The target, Type II secretion system protein H from Oxalobacteraceae (possibly a single domain of it): MALPSMGKFINQTRLSGNVNEFIAATMLARSEAIQRAGAVTICRSSGAESGSNACDKSNSNWSSGWLIYVGTAADSPDSDASSAHRILARQGAFNAGTSITPASTATAITYNASGAPWPAPPGDFTFTFKNDFSHKVCFSPSGRISALPAGADTCPA

The starting design, a minibinder of 67 residues: LSAAERRRRLDYMRRYGAAIGADPRPFEEELRPFARALESADLDEIARSMPDLDDLTPRERRRFDAL

Computed backbone of the complex, before any changes:
Amino acid sequence: MALPSMGKFINQTRLSGNVNEFIAATMLARSEAIQRAGAVTICRSSGAESGSNACDKSNSNWSSGWLIYVGTAADSPDSDASSAHRILARQGAFNAGTSITPASTATAITYNASGAPWPAPPGDFTFTFKNDFSHKVCFSPSGRISALPAGADTCPA
Amino acid sequence: LSAAERRRRLDYMRRYGAAIGADPRPFEEELRPFARALESADLDEIARSMPDLDDLTPRERRRFDAL
């Protein structure tokens, strides 16, 4: 009797959860930018849940995690302990085999006081687990975010 | 497998599912055929089909350990 593949179901579940965490992060950043009437940025980070206050621009794979902070991409926090007060949320590294890559190769998304991504919406983000599963996350021209169903690979223009 | 061994493996699977944030109801539905297969499965197949704790993130592992 062949055992059913719980591993496939587990990995699909984790990838969907990763997409939801990213969407929640963008919603938080946008809401905070509107509420504060000022820029809020999500930046790629390494070690966000292990003591780092710094953005990481060394590549564009966001599977290492991110920081959400008050300010623009130019105002990114640094290792100075005083920078911690600007950090609104932290996301640590995702499970091994996960890739989270924007088509634009962006390492930051800034929301302005109007809740719009500035200077422009980022390109699509592709979430993959190894070569097995993928989800696309899309930004509309106005900056509205949505996830495509699993396996769909074309964001609306 | 003995009844006790089957129970331990199913408990592990449920704990793992909770650690990764799976919805319990769909997870239990996927577990039913797995549970039936455990009654007669090859031990090597069982070992290869079980998810590895090393694949959990630190946050997920903390949740697993707390359950």

The site began at the target's N-terminal loop (Leu3, Pro4, Met6), ran along a helix that turns from hydrophobic (Phe9, Ile10) to polar (Thr13, Arg14, Glu21), and took in a loop carrying Phe94 and Asn95. The binder's first three helices covered the hydrophobic end. At the other end, binder Thr57 lay against Phe94 and Asn95, while Arg59 and Glu60 of its fourth helix formed salt bridges with target Glu21 and Arg14, respectively.

All structures and binding effects described here came from computation, not measurement.

## Variant 1: p.Phe34Asp

Phe34, on the binder's second helix, rested against target Leu3, Pro4 and Met6. Taken alone, p.Phe34Asp was predicted to bind far less tightly than the starting design. No reliable placement on the target emerged. A carboxylate is costly to bury and was probably a poor substitute for a ring among nonpolar side chains. The starting sequence remained the working design.

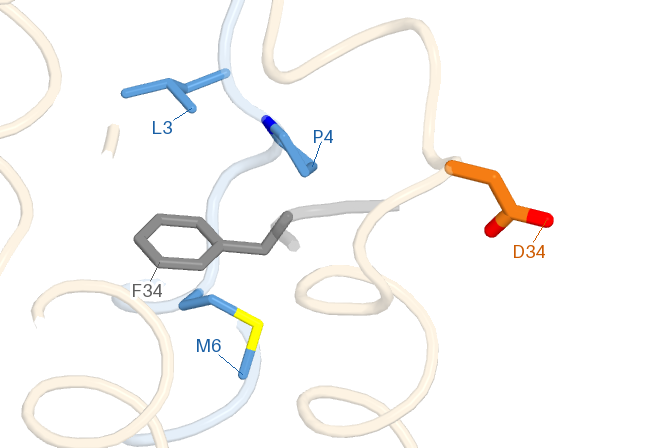
The p.Phe34Asp variant laid onto the earlier pose, with the old side chain in gray, the new one in orange, and target Leu3, Pro4 and Met6 in blue. The close-ups each come from a single predicted structure, whose polar contacts are dashed; the text counts only contacts that most of the models share.

## Variant 2: p.Glu30Gly

One turn earlier, binder Glu30 leaned on target Phe9. Once p.Glu30Gly was made, the binder was expected to bind better. Glycine only grazed Phe9, but binder Phe27 gained a contact with target Thr13, and binder Arg63 a salt bridge with target Glu21. Removing a charged side chain beside the aromatic ring may have let the helices settle more comfortably. This became the working design.

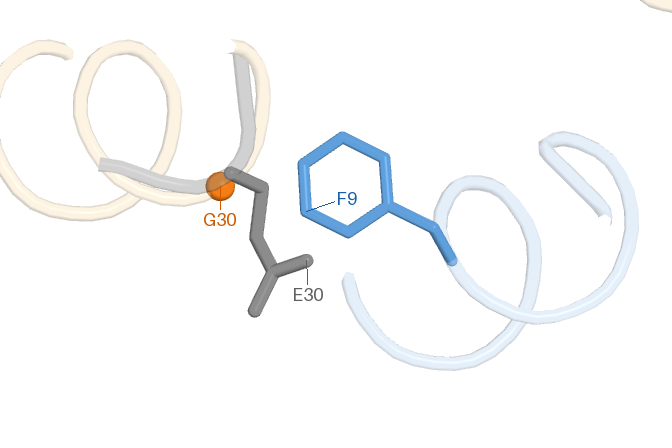
The site of p.Glu30Gly beside target Phe9, with the old binder laid onto the new pose.

## Variant 3: p.Phe27Met

Phe27, also on the second helix, now touched target Phe9, Ile10 and Thr13. With p.Phe27Met, predicted binding held roughly steady. Methionine kept only the Phe9 contact, which suggested that a flexible hydrophobic chain reaching that ring could do most of the job. The working design kept Phe27.

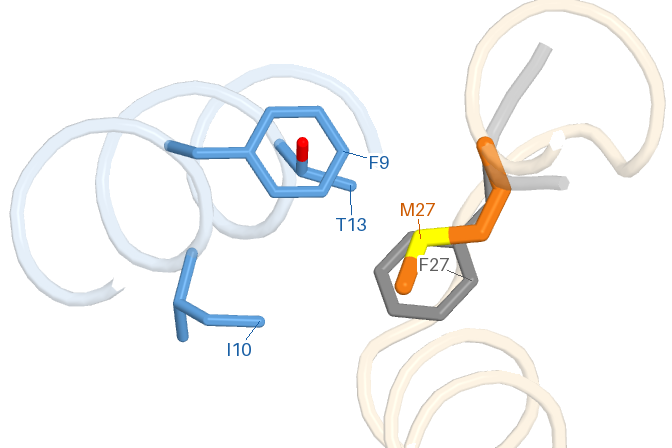
Close-up of p.Phe27Met with target Phe9, Ile10 and Thr13.

## Variant 4: p.Glu45Trp

Glu45, on the binder's third helix, touched target Leu3 and hydrogen-bonded to its backbone. Carrying p.Glu45Trp, the binder was modelled as binding more readily. Trp45 hydrogen-bonded to the backbone of target Leu3 and Pro4 and lay along Pro4, Ser5 and Met6. Binder Ser49 picked up target Met6, while binder Ala37 and Ala41 let go of Leu3, and Ile20 of target Ile10. Broad coverage of the loop by the indole probably outweighed those losses. The mutation joined p.Glu30Gly in the working design.

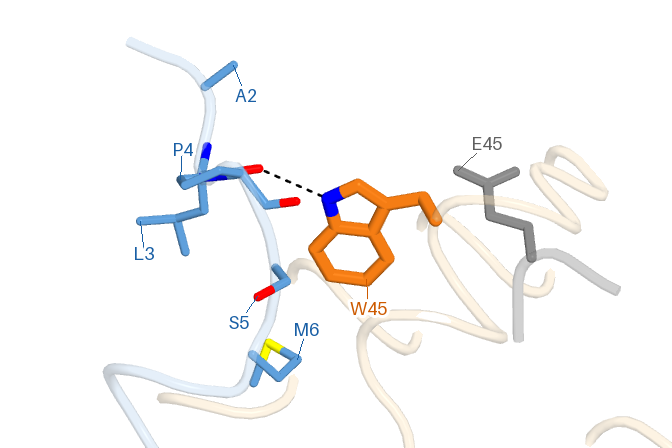
Close-up of p.Glu45Trp with the target loop from Ala2 to Met6.

## Variant 5: p.Asp55Glu

Asp55, in the loop before the binder's fourth helix, hydrogen-bonded to target Arg14 through its backbone. The p.Asp55Glu mutation left computed affinity about where it was. Glutamate made the same bond, and a main-chain interaction presumably cared little about an extra methylene. It was not carried forward.

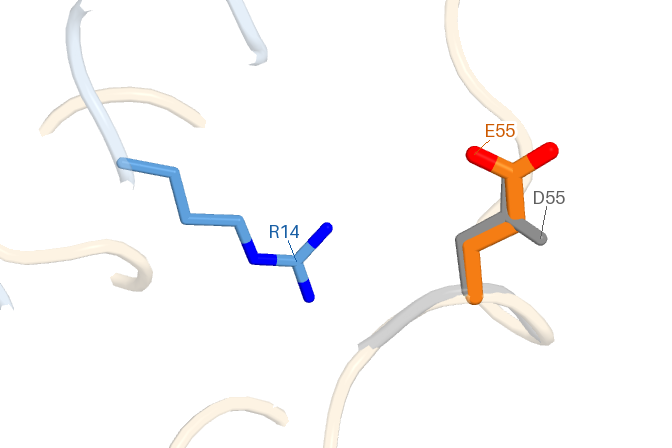
Close-up of p.Asp55Glu with target Arg14.

## Variant 6: p.Leu31Asn

Leu31, on the binder's second helix, only brushed target Met6 and Phe9. On its own, p.Leu31Asn was predicted to bind far less tightly than the working design. The binder shifted, leaving Asn31 just within reach of target Thr13. Binder Phe27 lost target Phe9 and Ile10, and Thr57 lost target Phe94, although binder Ile20 and Pro51 gained Ile10. Leucine may have supported the hydrophobic packing that positioned the helix, and it was retained.

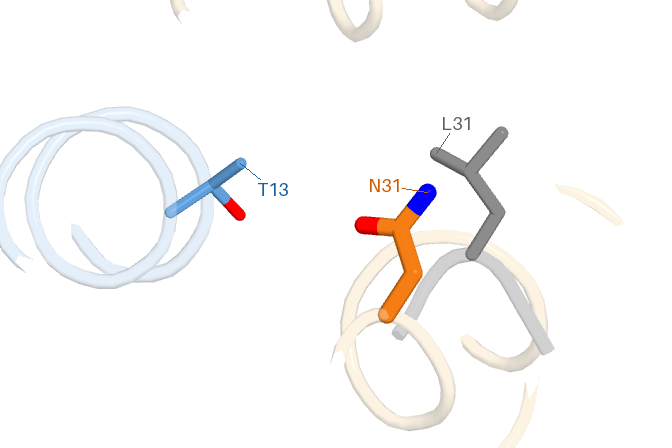
The site of p.Leu31Asn near target Thr13, with the old binder laid onto the new pose.

## Variant 7: p.Phe34Tyr

In the working design, Phe34 sat against target Met6. With p.Phe34Tyr in place, the binder was expected to bind worse. Tyrosine still met Met6, and binder Arg59 gained a hydrogen bond to target Gln91, so the contacts did not explain the drop. Together with the aspartate result, it suggested that polar groups were unwelcome here. Phe34 stayed.

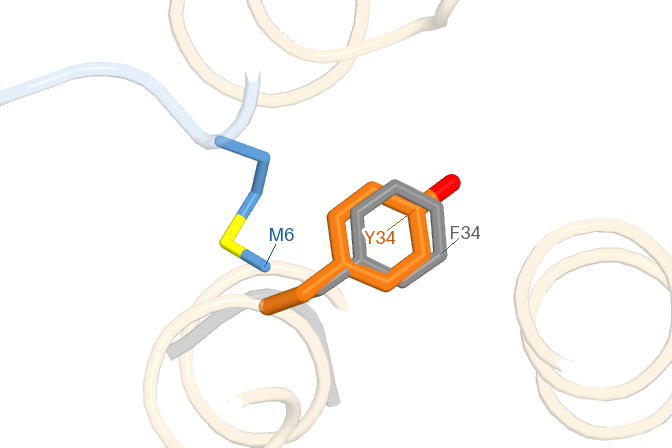
Close-up of p.Phe34Tyr with target Met6.

## Variant 8: p.Tyr16Arg

Tyr16, on the binder's first helix, made only glancing contact with target Ile10 and Arg14. With p.Tyr16Arg, predicted binding weakened sharply. The complex could not be modelled with confidence. Losing the ring may have disturbed local packing, and a positive charge near Arg14 could have added repulsion. The variant was dropped.

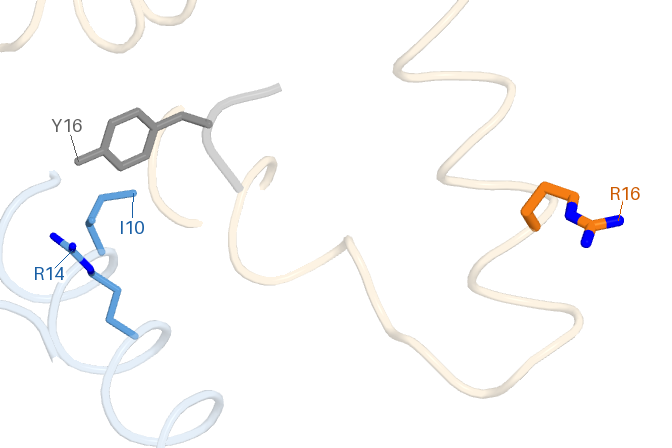
The p.Tyr16Arg variant laid onto the earlier pose, with target Ile10 and Arg14.

## Variant 9: p.Phe27Ile

Binder Phe27 still spanned target Phe9, Ile10 and Thr13. Bearing p.Phe27Ile, the binder was modelled as binding much less readily. Isoleucine scarcely reached Phe9, though binder Pro33 gained a contact with target Pro4. Since methionine had been tolerated, shape was the likely problem: isoleucine is shorter and branches next to the backbone. The working design was unchanged.

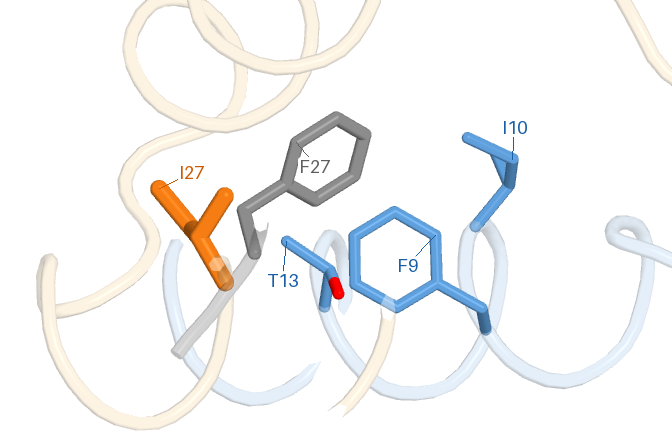
Close-up of p.Phe27Ile with target Phe9, Ile10 and Thr13.

## Variant 10: p.Tyr16Trp

This variant returned to binder Tyr16, at the fringe of target Ile10 and Arg14. The p.Tyr16Trp mutation left predicted affinity essentially as it was. The larger ring made fuller contact with both residues, to no evident benefit, so an aromatic side chain of either size seemed to suffice. Tyr16 was kept.

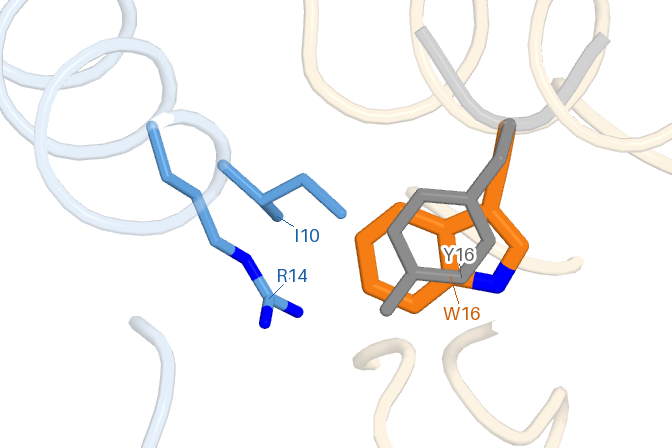
Close-up of p.Tyr16Trp with target Ile10 and Arg14.

## Variant 11: p.Ser49Phe

Ser49, on the binder's third helix, touched target Met6 and hydrogen-bonded to its backbone. By itself, p.Ser49Phe was predicted to bind less tightly than the working design. Phenylalanine lost the hydrogen bond and hardly met Met6. Binder Trp45 lost Met6 too, while Ile20 regained target Ile10. The ring was probably too bulky for the space beside the tryptophan, and it was not adopted.

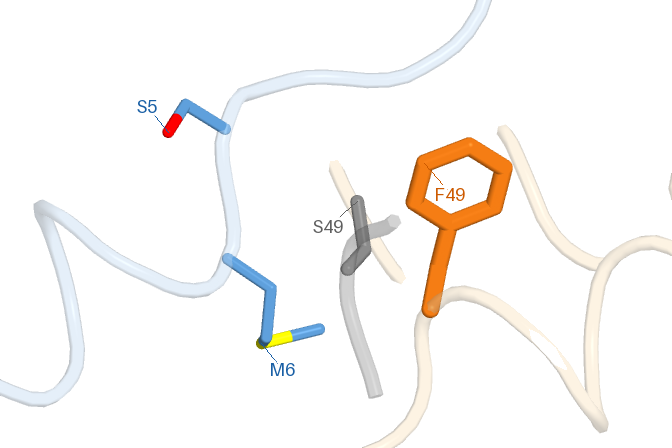
Close-up of p.Ser49Phe with target Ser5 and Met6.

## Variant 12: p.Trp45Ile

Binder Trp45 covered target Pro4, Ser5 and Met6 and bonded to the backbone of Leu3 and Pro4. After p.Trp45Ile, the binder was expected to bind worse. Isoleucine touched only Leu3 and made neither hydrogen bond. Binder Asp55 lost its bond to target Arg14, though binder Glu60 and Ile20 gained contacts with Arg14 and Ile10, respectively. Hydrophobicity alone apparently could not replace the reach and hydrogen bonding of tryptophan, which stayed.

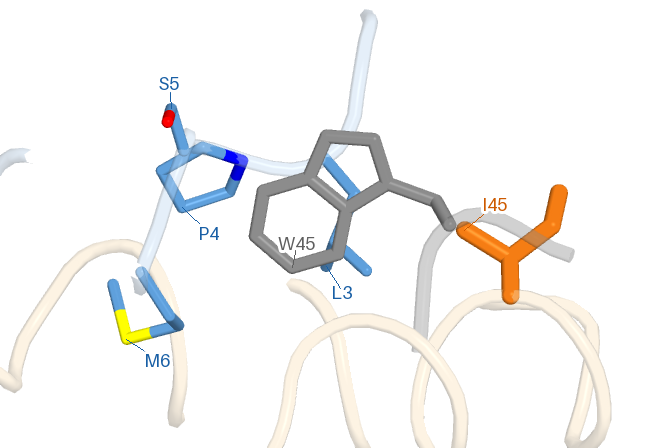
Close-up of p.Trp45Ile with target Leu3, Pro4, Ser5 and Met6.

## Variant 13: p.Pro33Ala

Pro33, within the binder's second helix, lay against target Leu3. With p.Pro33Ala, computed binding fell steeply. There was no trustworthy pose from which to read contacts. Alanine usually suits a helix better, so proline may have been imposing a local bend that fitted the target. It was retained.

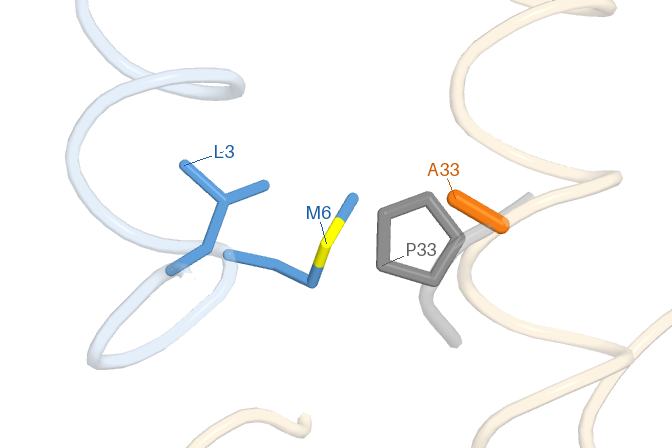
The p.Pro33Ala variant laid onto the earlier pose, with target Leu3 and Met6.

## Variant 14: p.Ser49Ala

Binder Ser49 engaged target Met6 through both packing and a bond to its backbone. Carrying p.Ser49Ala, the binder was modelled as binding much as before. Alanine kept the packing without the hydrogen bond, and binder Phe34 slipped off Met6. Set beside the phenylalanine result, this implied that small size mattered more than the hydroxyl. The working design kept serine.

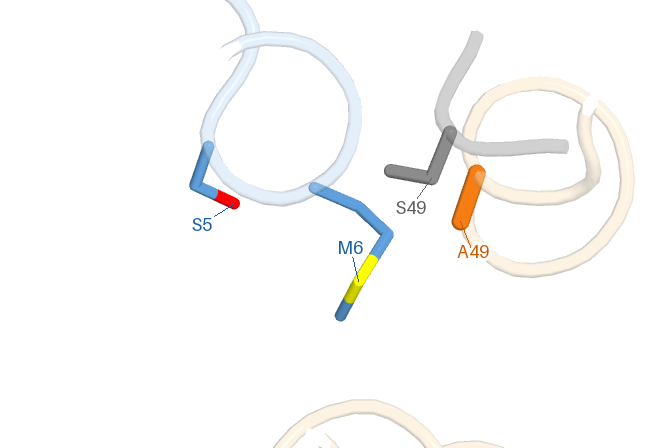
Close-up of p.Ser49Ala with target Ser5 and Met6.

## Variant 15: p.Ala22Arg

Ala22, in the loop between the binder's first two helices, just skimmed target Thr13. The p.Ala22Arg mutation weakened predicted affinity. Arginine reached target Asn20 and Glu21, forming a salt bridge with the latter, and binder Pro51 gained target Ile10. These added contacts did not account for the result; perhaps the loop accommodated a larger residue poorly. The mutation was set aside.

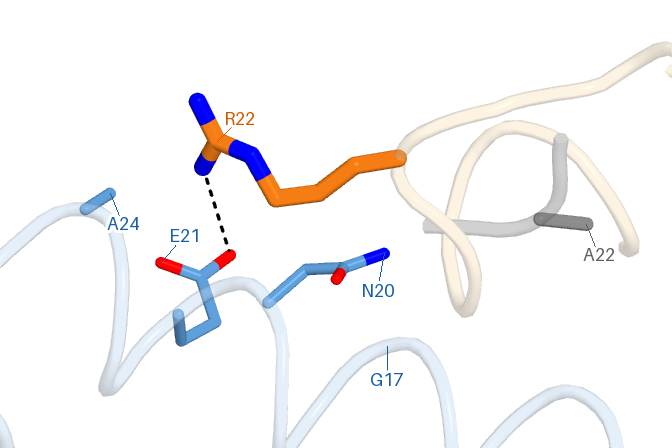
The site of p.Ala22Arg with target Gly17, Asn20, Glu21 and Ala24, the old binder laid onto the new pose.

## Variant 16: p.Tyr16Asn

Binder Tyr16 remained in light contact with target Ile10 and Arg14. Taken alone, p.Tyr16Asn was predicted to bind far less tightly than the working design. As with arginine, no dependable complex emerged. Asparagine is neutral, so the likelier common cause was loss of the aromatic ring, which may have braced the binder itself. Tyr16 again stayed.

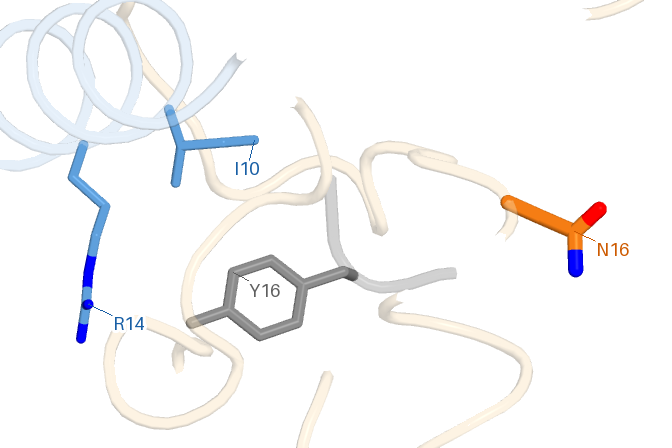
The p.Tyr16Asn variant laid onto the earlier pose, with target Ile10 and Arg14.

## Variant 17: p.Ala22Thr

Binder Ala22 still sat at the edge of target Thr13. Once p.Ala22Thr was made, the binder was expected to bind worse. Threonine made firmer contact with Thr13, so again the contacts offered no explanation. Both replacements were larger than alanine, consistent with a loop that preferred a small residue. Alanine was kept.

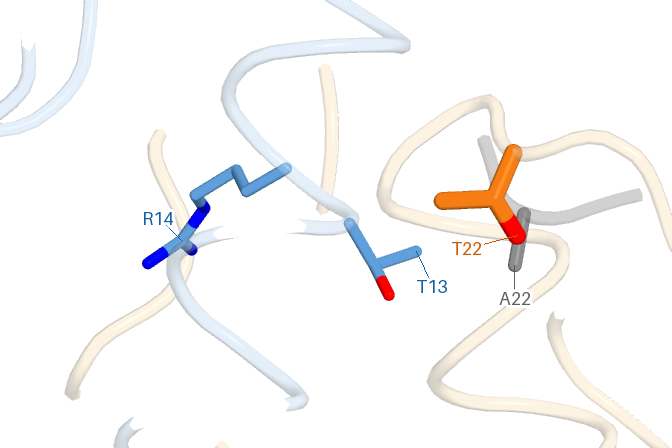
Close-up of p.Ala22Thr with target Thr13 and Arg14.

## Variant 18: p.Arg59Trp

Arg59, on the binder's fourth helix, by now formed a salt bridge with target Glu49 and a hydrogen bond to the backbone of target Arg90. With p.Arg59Trp, predicted binding improved greatly. Tryptophan lay against target Glu21, Gly92 and Phe94 and hydrogen-bonded to the backbone of Ala93. Burying a broad ring while keeping a backbone bond was probably worth more than an ion pair competing with water. The mutation entered the working design.

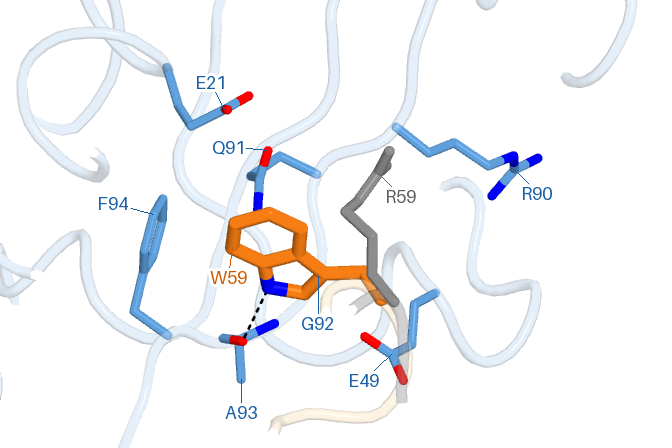
Close-up of p.Arg59Trp with target Glu21, Glu49 and Arg90 through Phe94.

## The final design

The best design was p.Glu30Gly + p.Glu45Trp + p.Arg59Trp, with a confidently modelled interface and predicted binding far better than at the start.

Its sequence: LSAAERRRRLDYMRRYGAAIGADPRPFEEGLRPFARALESADLDWIARSMPDLDDLTPWERRRFDAL

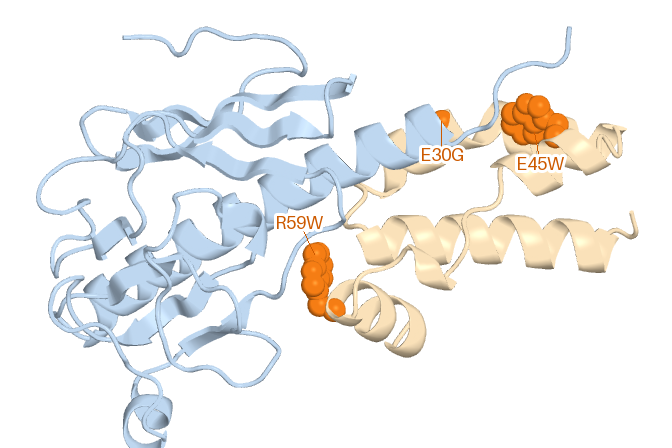
The whole final complex, with the target in pale blue, the binder in pale orange, and the side chains that differ from the start as orange spheres.

## What the target asked of a binder

The predictions favored a tryptophan at each end of the site, each combining broad packing with hydrogen bonding to target backbone: binder Trp45 along Leu3 to Met6, and Trp59 beside Gly92 to Phe94. Between them, binder position 27 needed a hydrophobic side chain able to reach target Phe9, either phenylalanine or methionine, and position 34 did best with phenylalanine against Met6. Binder Ile20 covered target Thr13 and Arg14, and Glu60 and Arg63 paired with target Arg14 and Glu21, though none of those three was varied.

Small residues were favored around these anchors: glycine at binder position 30, serine or alanine at 49, and alanine at 22. The predictions also favored keeping an aromatic ring at 16, leucine at 31 and proline at 33, despite their modest contacts. They argued against polar groups at 31 and 34, isoleucine at 27 or 45, and added bulk at 49 or 22, even when, as at 22, it brought a new salt bridge.